Reshaping a minibinder against a bacterial carrier domain

An isoleucine juts out near the start of a target helix, offering a hydrophobic knob between a serine and an aspartate. Farther along, the surface passes from methionine and alanine to a basic stretch of arginine and lysine. This site belongs to a bacterial carrier domain-containing protein, and the binder is a helical miniprotein of 89 residues. Nothing here has been measured: every structure and every effect on binding is a prediction.

Target sequence: MDAPELDSYIRRKFAEHAEVPEDELFQSGVTLADVVGRSPRMTNSIDLMESFARTANSLRKDHGIRVRLPALPLDTPLTEVVALFLAECERQQPGAVA

Starting binder: SSEFSSALAELIRILESFKDLFRRLENGEISREEARKERRELKKNLRAFEKFKDFKSFEGLRGYEDEDDIADLINIIEFLLRFMEAKLQ

Structure prediction before any mutation:
Amino acid sequence: MDAPELDSYIRRKFAEHAEVPEDELFQSGVTLADVVGRSPRMTNSIDLMESFARTANSLRKDHGIRVRLPALPLDTPLTEVVALFLAECERQQPGAVA
Amino acid sequence: SSEFSSALAELIRILESFKDLFRRLENGEISREEARKERRELKKNLRAFEKFKDFKSFEGLRGYEDEDDIADLINIIEFLLRFMEAKLQ
Repeated sequence: MDAPELDSYIRRKFAEHAEVPEDELFQSGVTLADVVGRSPRMTNSIDLMESFARTANSLRKDHGIRVRLPALPLDTPLTEVVALFLAECERQQPGAVA
Repeated sequence: SSEFSSALAELIRILESFKDLFRRLENGEISREEARKERRELKKNLRAFEKFKDFKSFEGLRGYEDEDDIADLINIIEFLLRFMEAKLQ
């Protein structure tokens, strides 16, 4: 799976787990704190971290890619987190090594 | 079958307990020291389910459903454990 396909997959899966439309999430300047405020089901930052954990589960189950993320401040842009996911995916792609 | 259902229910309970613990810590309802104790207890409870991560038969029985399996729940809780540990440093 190439980088543009992984980027689209990560964005789509996170939006699904966060229950916020993808086009509302990936606007310029949207931070992790903004995501918590935009999701009607999220009450605090742990719900946000759960959505990332579920995105990591989706990557493992669908593509065999194991991703771990560091703890990030809530003022982090969401697009930066997606970039971190993508960077970890690229490190972890055993099929790309072959 | 009832063993799988019991394990899923307990893992969901552990997950919800982590979320509640974090909320109470974030709202100042408990001290950092109290939160460390509760996190340690929940981590200890999670360890009882680590043996299920290697049981492929459980996962195969649910291959046609879009539900979290035992491995999914364990991985989510482990992710949240790391996040909370960083917050408690």

In the starting model, the binder's helix 1 sits beside target Ile46, while its helix 3 runs along the target from Met49 to Lys61. Each variant makes one swap in the parent sequence, meaning the best design so far, and is compared with that parent.

1. Binder Asp68 to Phe replaces a loop residue that forms a salt bridge with target Arg54. The variant ranks worse, so the starting design remains the parent sequence. The phenyl ring does lie against Arg54, but this contact is apparently a poor substitute for the pairing of opposite charges.

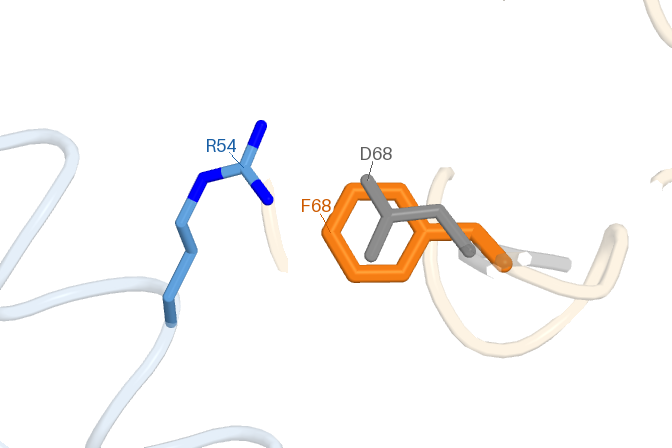
Binder Asp68 to Phe beside target Arg54, with the old side chain in gray, the new one in orange and target residues in blue. Dashes in these pictures mark polar contacts in a single prediction; the description keeps to bonds found in a majority of the models.

2. Binder Asp72, on helix 3, rests against target Asn57, makes a backbone hydrogen bond with it, and pairs with target Arg60 and Lys61. Changing Asp72 to Leu is predicted to be severely damaging, and the swap is dropped. No reliable bound arrangement emerges, so there are no new contacts to inspect. A plausible cause is that leucine leaves this basic patch without its acidic partner.

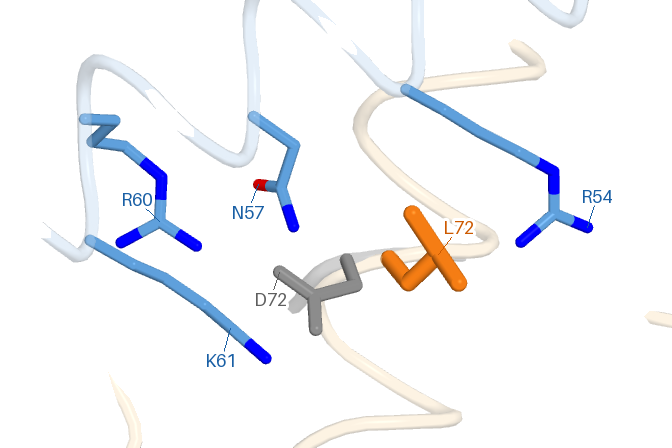
Binder Asp72 to Leu, with target Arg54, Asn57, Arg60 and Lys61.

3. Binder Ile76 to Gln puts an amide where a branched hydrocarbon on helix 3 meets target Ala53 and Arg54. Predicted binding is greatly reduced, and isoleucine stays. The variant cannot be placed on the target with confidence. Glutamine probably suits this spot poorly because the methyl group of Ala53 and the aliphatic stem of Arg54 offer its polar tip no partners.

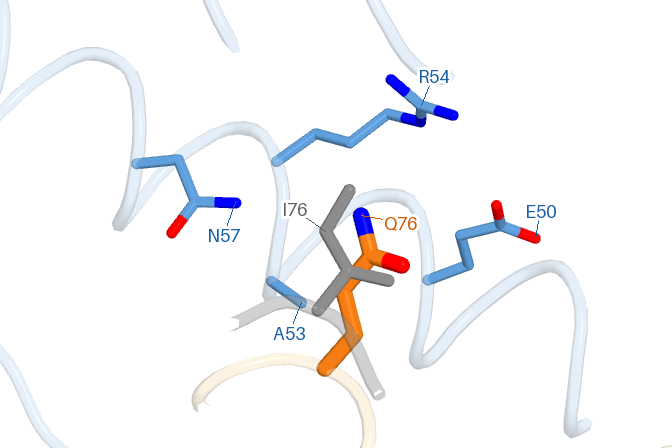
Binder Ile76 to Gln, near target Glu50, Ala53, Arg54 and Asn57.

4. On helix 1, binder Lys19 leans on target Ile46 and forms salt bridges with target Asp47 and Glu50. With Lys19 to Asn, the predicted effect is strongly negative, and the parent sequence stands. Again the modelled binding mode is too uncertain to read. Asparagine likely lacks both things lysine supplies: a long carbon chain for the isoleucine and a positive charge for the acids.

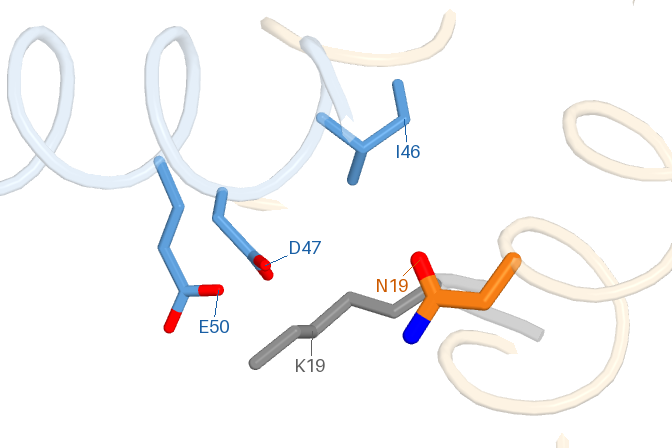
Binder Lys19 to Asn, facing target Ile46, Asp47 and Glu50.

5. Binder Phe83 to His alters a ring on helix 3 that touches target Ile46, Met49 and Ala71. This variant ranks better and becomes the parent sequence. Histidine gives up Ala71 but stays against Ile46 and Met49, and it now touches and hydrogen bonds to target Ser45. A ring with polar nitrogens seems well matched to this border between hydrophobic and polar surface.

Other contacts may share in the gain. Binder Asn75 picks up a hydrogen bond to target Asn57, and binder Phe79 leaves target Met49 while gaining Ala56 and Arg68. Binder Lys19, meanwhile, loses its salt bridge with target Asp47.

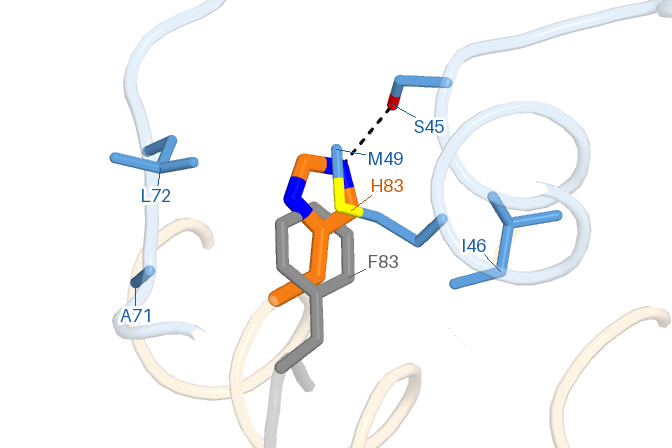
Binder Phe83 to His, among target Ser45, Ile46, Met49 and Ala71.

6. Binder Ile76 to Val trims a single carbon from the side chain covering target Ala53 and Arg54. The variant ranks far worse and is discarded. Valine touches target Glu50 and Ala53 but no longer Arg54. Elsewhere, binder Phe22 parts from target Asn44, His83 stops resting on target Ser45, and a salt bridge from binder Asp69 to target Arg60 opens. Hydrophobic character alone seems insufficient here, with isoleucine's extra reach helping to seat the whole interface.

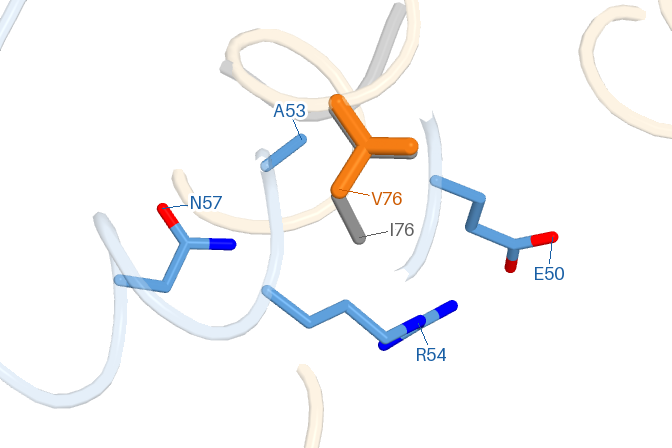
Binder Ile76 to Val, with target Glu50, Ala53, Arg54 and Asn57.

7. Binder Glu65 lies in a loop and only grazes target Lys61. Shortening Glu65 to Asp leaves predicted binding essentially unchanged, and the swap is not adopted. Aspartate makes no lasting contact with the target, which suggests that the original brush with Lys61 contributes little.

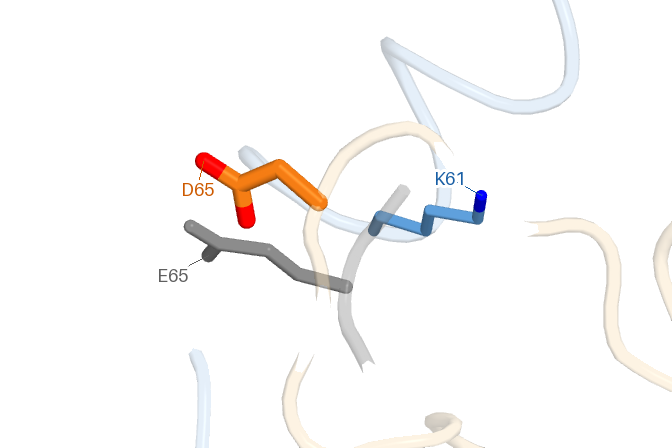
Binder Glu65 to Asp, near target Lys61.

8. Binder Phe79 to Glu exchanges a ring for an acid on helix 3, at a spot lined by target Phe52, Ala53, Ala56, Arg68 and Leu69. The predicted effect is strongly negative, so phenylalanine is retained. Glutamate forms a salt bridge with Arg68, but the ring's packing disappears and the binder shifts on the target. Helix 1 rearranges its contacts, and binder Asn75 and Asp69 let go of target Asn57 and Arg60. The new charge pair apparently cannot make up for uncovering a largely nonpolar patch.

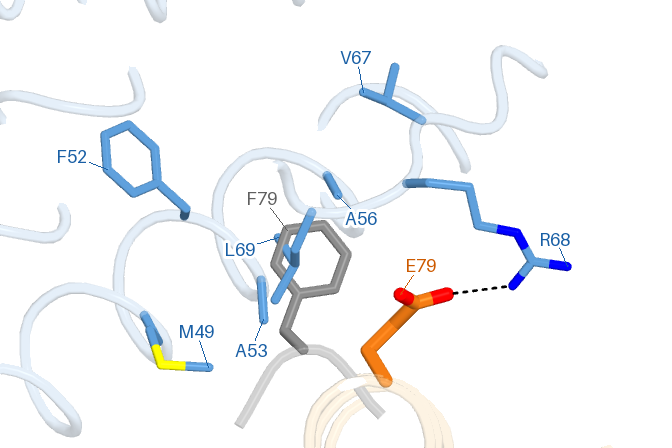
Binder Phe79 to Glu, with target Phe52, Ala53, Ala56, Arg68 and Leu69.

9. Binder Ile76 to Thr keeps a branched side chain opposite target Ala53 and Arg54, but makes it shorter and polar. The swap is predicted to be highly damaging and is set aside. Threonine touches Ala53 and hydrogen bonds to target Asn57, yet misses Arg54, and binder Asp69 loses its pairing with target Arg60. Together with glutamine and valine, this suggests that the position needs both the size and the nonpolar shape of isoleucine.

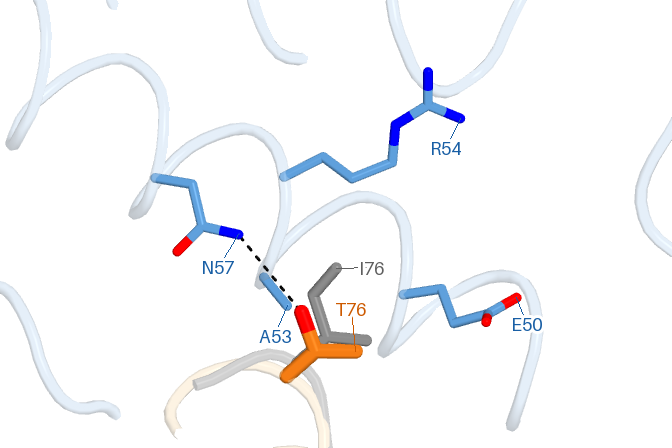
Binder Ile76 to Thr, beside target Glu50, Ala53, Arg54 and Asn57.

10. Binder Arg23, on helix 1, makes only a glancing contact with Asn44 in a target loop. With Arg23 to Thr, predicted binding is improved, and this variant, which also carries His83, becomes the parent sequence. Threonine hydrogen bonds to Asn44. Binder Lys19 regains its salt bridge with target Asp47, while that between binder Asp69 and target Arg60 is lost. A short polar side chain may engage the nearby asparagine more readily than a long, mobile arginine does.

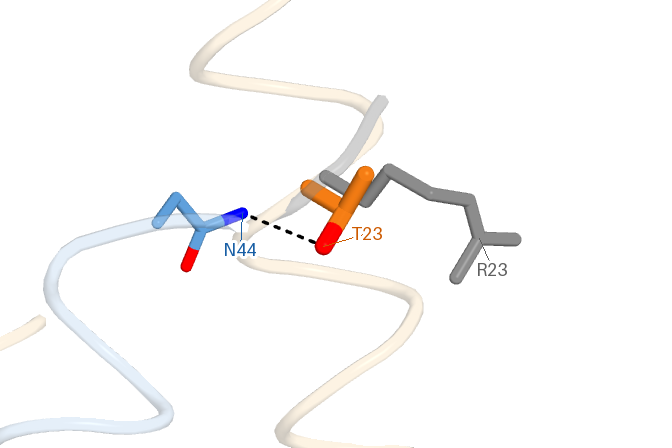
Binder Arg23 to Thr, next to target Asn44.

11. Binder Lys56 to His changes a loop residue that has no persistent contact with the target. The variant ranks about level with the parent sequence, which is kept. Histidine hydrogen bonds to target Arg60 and binder Asp69 pairs with that arginine again, but binder Lys19 releases target Asp47. These gains and losses may cancel, or each may be too minor to matter.

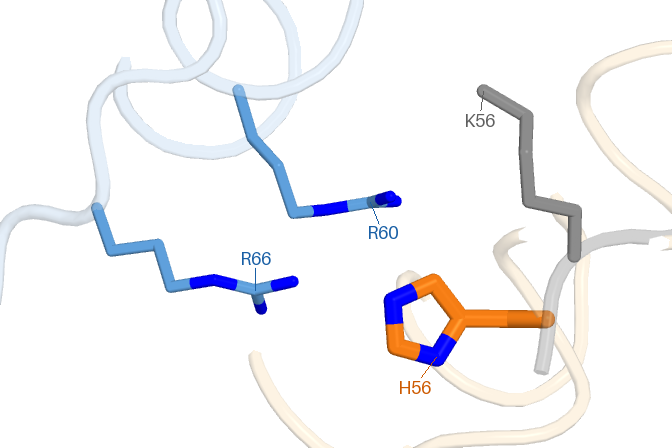
Binder Lys56 to His, with target Arg60 and Arg66 and the old binder laid onto the new pose.

12. On helix 3, binder Arg82 sits close to the like charge of target Arg68. Arg82 to His is predicted to be tolerated, without a clear gain, and is not carried forward. Histidine lightly brushes target Leu69, Pro70 and Ala71. Since removing the positive charge changes so little, the repulsion is probably mild, perhaps because water screens it.

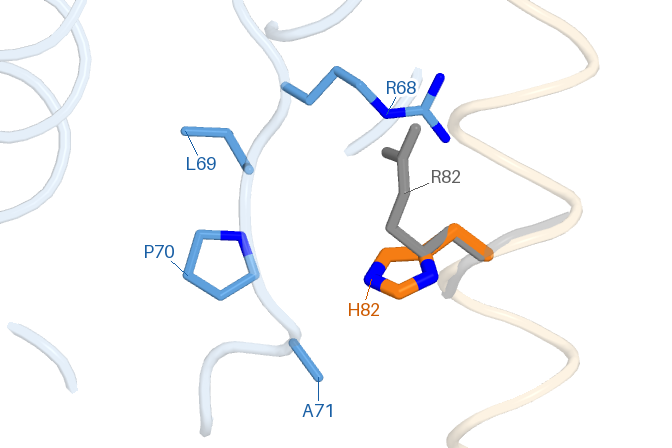
Binder Arg82 to His, alongside target Arg68, Leu69, Pro70 and Ala71.

13. Binder Glu65 to Gly removes a loop side chain that, in the current parent sequence, has no stable hold on the target. The predicted effect is neutral, and glutamate stays. Glycine makes no regular contact either. As with aspartate earlier, the result suggests that the interface depends little on this side chain.

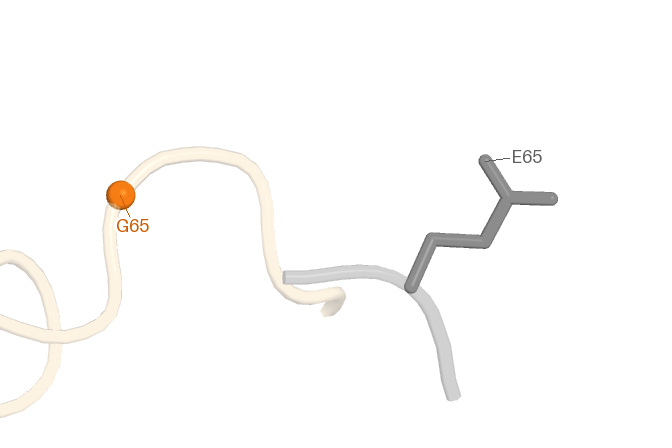
Binder Glu65 to Gly, with the old binder laid onto the new pose and no target residue near enough to draw.

14. Binder Phe79 to Asn places a small neutral amide where the ring meets target Phe52, Ala53, Ala56, Arg68 and Leu69. Predicted binding is reduced, and the swap is rejected. Of those partners only Ala53 remains, although binder Lys19 adds packing against target Glu50. Lost nonpolar coverage is the likely cost for both asparagine and glutamate, and bringing a charge to the patch may explain why glutamate fares worse.

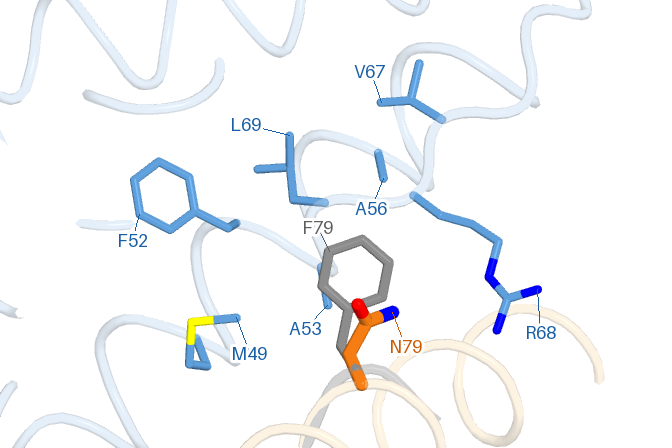
Binder Phe79 to Asn, with target Phe52, Ala53, Ala56, Arg68 and Leu69.

15. Binder Leu80, on helix 3, nestles against target Ile46, Met49 and Glu50. Enlarging Leu80 to Phe gives a variant that ranks about the same, so leucine is kept. The ring touches the same target residues, and binder Glu65 and Asp69 form salt bridges with target Arg54 and Arg60, respectively. There seems to be room for either hydrophobic side chain, and the added loop contacts bring no evident benefit.

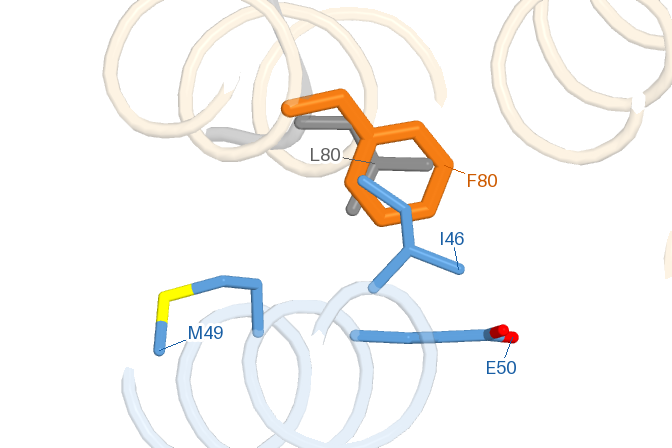
Binder Leu80 to Phe, against target Ile46, Met49 and Glu50.

16. Binder Asp54 to Ser takes a negative charge from a loop position that makes no consistent contact with the target. Predicted binding is about unchanged, and the parent sequence carries on. Serine also stays clear of the target, as expected for a position outside the interface.

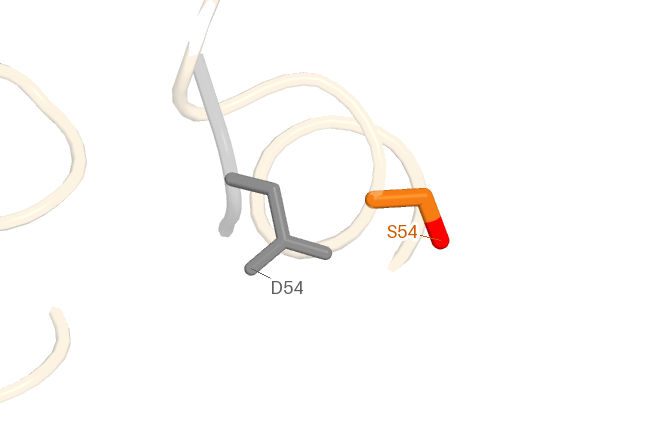
Binder Asp54 to Ser, with the old binder laid onto the new pose and no target residue close enough to show.

17. Binder Asp72 to Arg reverses the charge of the residue that contacts target Asn57 and pairs with target Arg60 and Lys61. The variant ranks worse and is not kept. Arginine preserves the packing and backbone hydrogen bond with Asn57, and binder Lys19 gains packing on target Glu50. The salt bridges at position 72 are gone, however, which probably accounts for the decline.

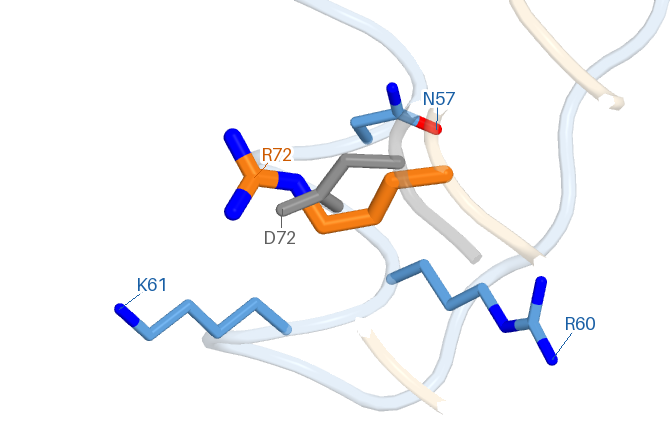
Binder Asp72 to Arg, facing target Asn57, Arg60 and Lys61.

18. The ring of binder Phe22, on helix 1, lies against target Asn44 and Ile46. Phe22 to Met is predicted to be damaging, so the ring remains. Methionine keeps only Ile46, and binder Thr23, Lys19 and Leu80 lose their links to target Asn44, Asp47 and Glu50, respectively. A new hydrogen bond from binder Glu26 to target Ser45 and the returning Asp69 salt bridge do not compensate. The rigid ring may hold its neighbors in position better than a flexible chain can.

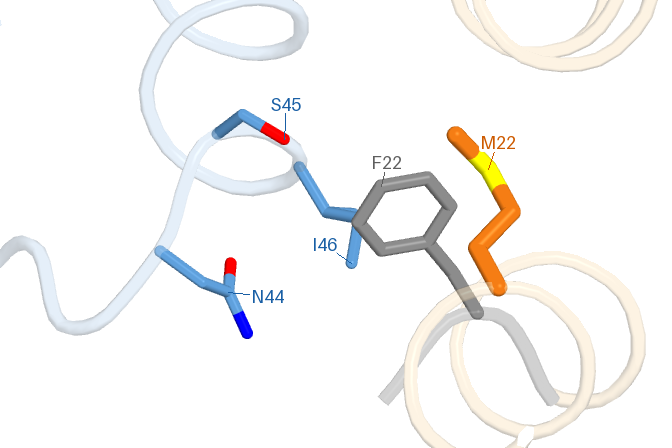
Binder Phe22 to Met, with target Asn44, Ser45 and Ile46.

19. Binder Asp72 to Thr sets a small, uncharged polar group in place of the acid that engages target Asn57, Arg60 and Lys61. The variant ranks far worse and is dropped. Threonine touches and hydrogen bonds to Asn57 but cannot form salt bridges. Binder Asn75, Leu80 and His83 also lose interactions, and binder Lys53 comes near the like charge of target Arg66. Every swap at position 72 removes the negative charge, the likely common cost, though the contacts do not fully explain why arginine is the least harmful.

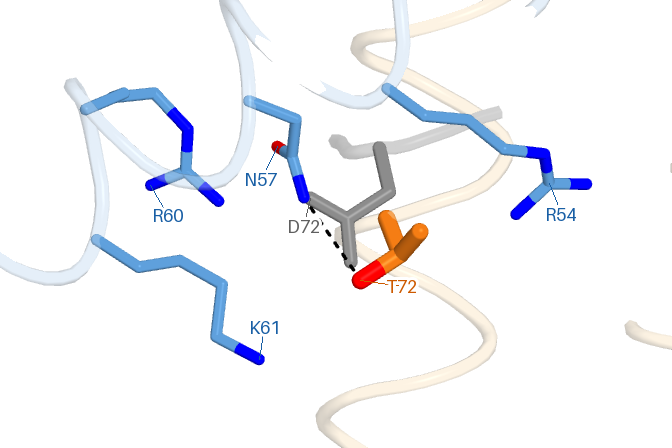
Binder Asp72 to Thr, with target Arg54, Asn57, Arg60 and Lys61.

The best design overall is the variant from step 10, combining Phe83 to His with Arg23 to Thr. It ranks far better than the starting binder, and its interface is predicted with confidence.

Final binder: SSEFSSALAELIRILESFKDLFTRLENGEISREEARKERRELKKNLRAFEKFKDFKSFEGLRGYEDEDDIADLINIIEFLLRHMEAKLQ

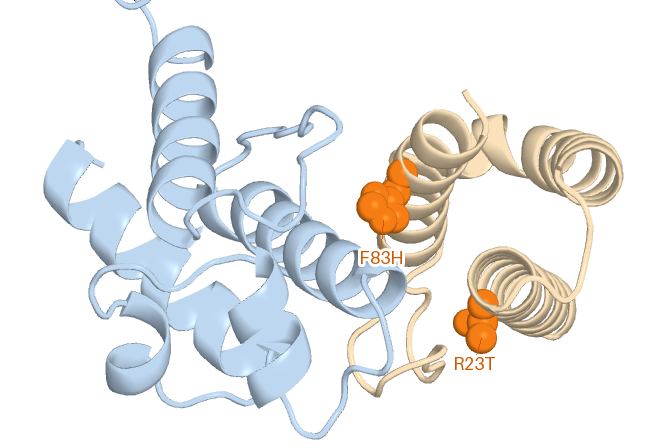
The whole final complex, with the target in pale blue, the binder in pale orange and the side chains that differ from the start as orange spheres.

Against this target, the predictions favor a hydrophobic center on the binder's helix 3. Ile76 spans target Ala53 and Arg54, Phe79 covers the patch around target Phe52, Ala56 and Leu69, and either leucine or phenylalanine at position 80 meets target Ile46 and Met49. On helix 1, they favor the ring of Phe22 against target Asn44 and Ile46.

Around that center, they favor complementary charges and well-placed hydrogen bonds. Binder Asp72 faces target Arg60 and Lys61, Asp68 pairs with target Arg54, and Lys19 reaches across target Ile46 to Asp47 and Glu50. At the polar edge of the site, binder His83 and Thr23 suit target Ser45 and Asn44.

The swaps to avoid, by these predictions, are those that shrink or polarize binder positions 76 and 79, replace the ring at 22, or remove the charge at 19, 68 or 72. A new hydrogen bond or salt bridge does not offset lost central packing in these models, and the changes tried at binder positions 54, 56, 65 and 82 make little predicted difference.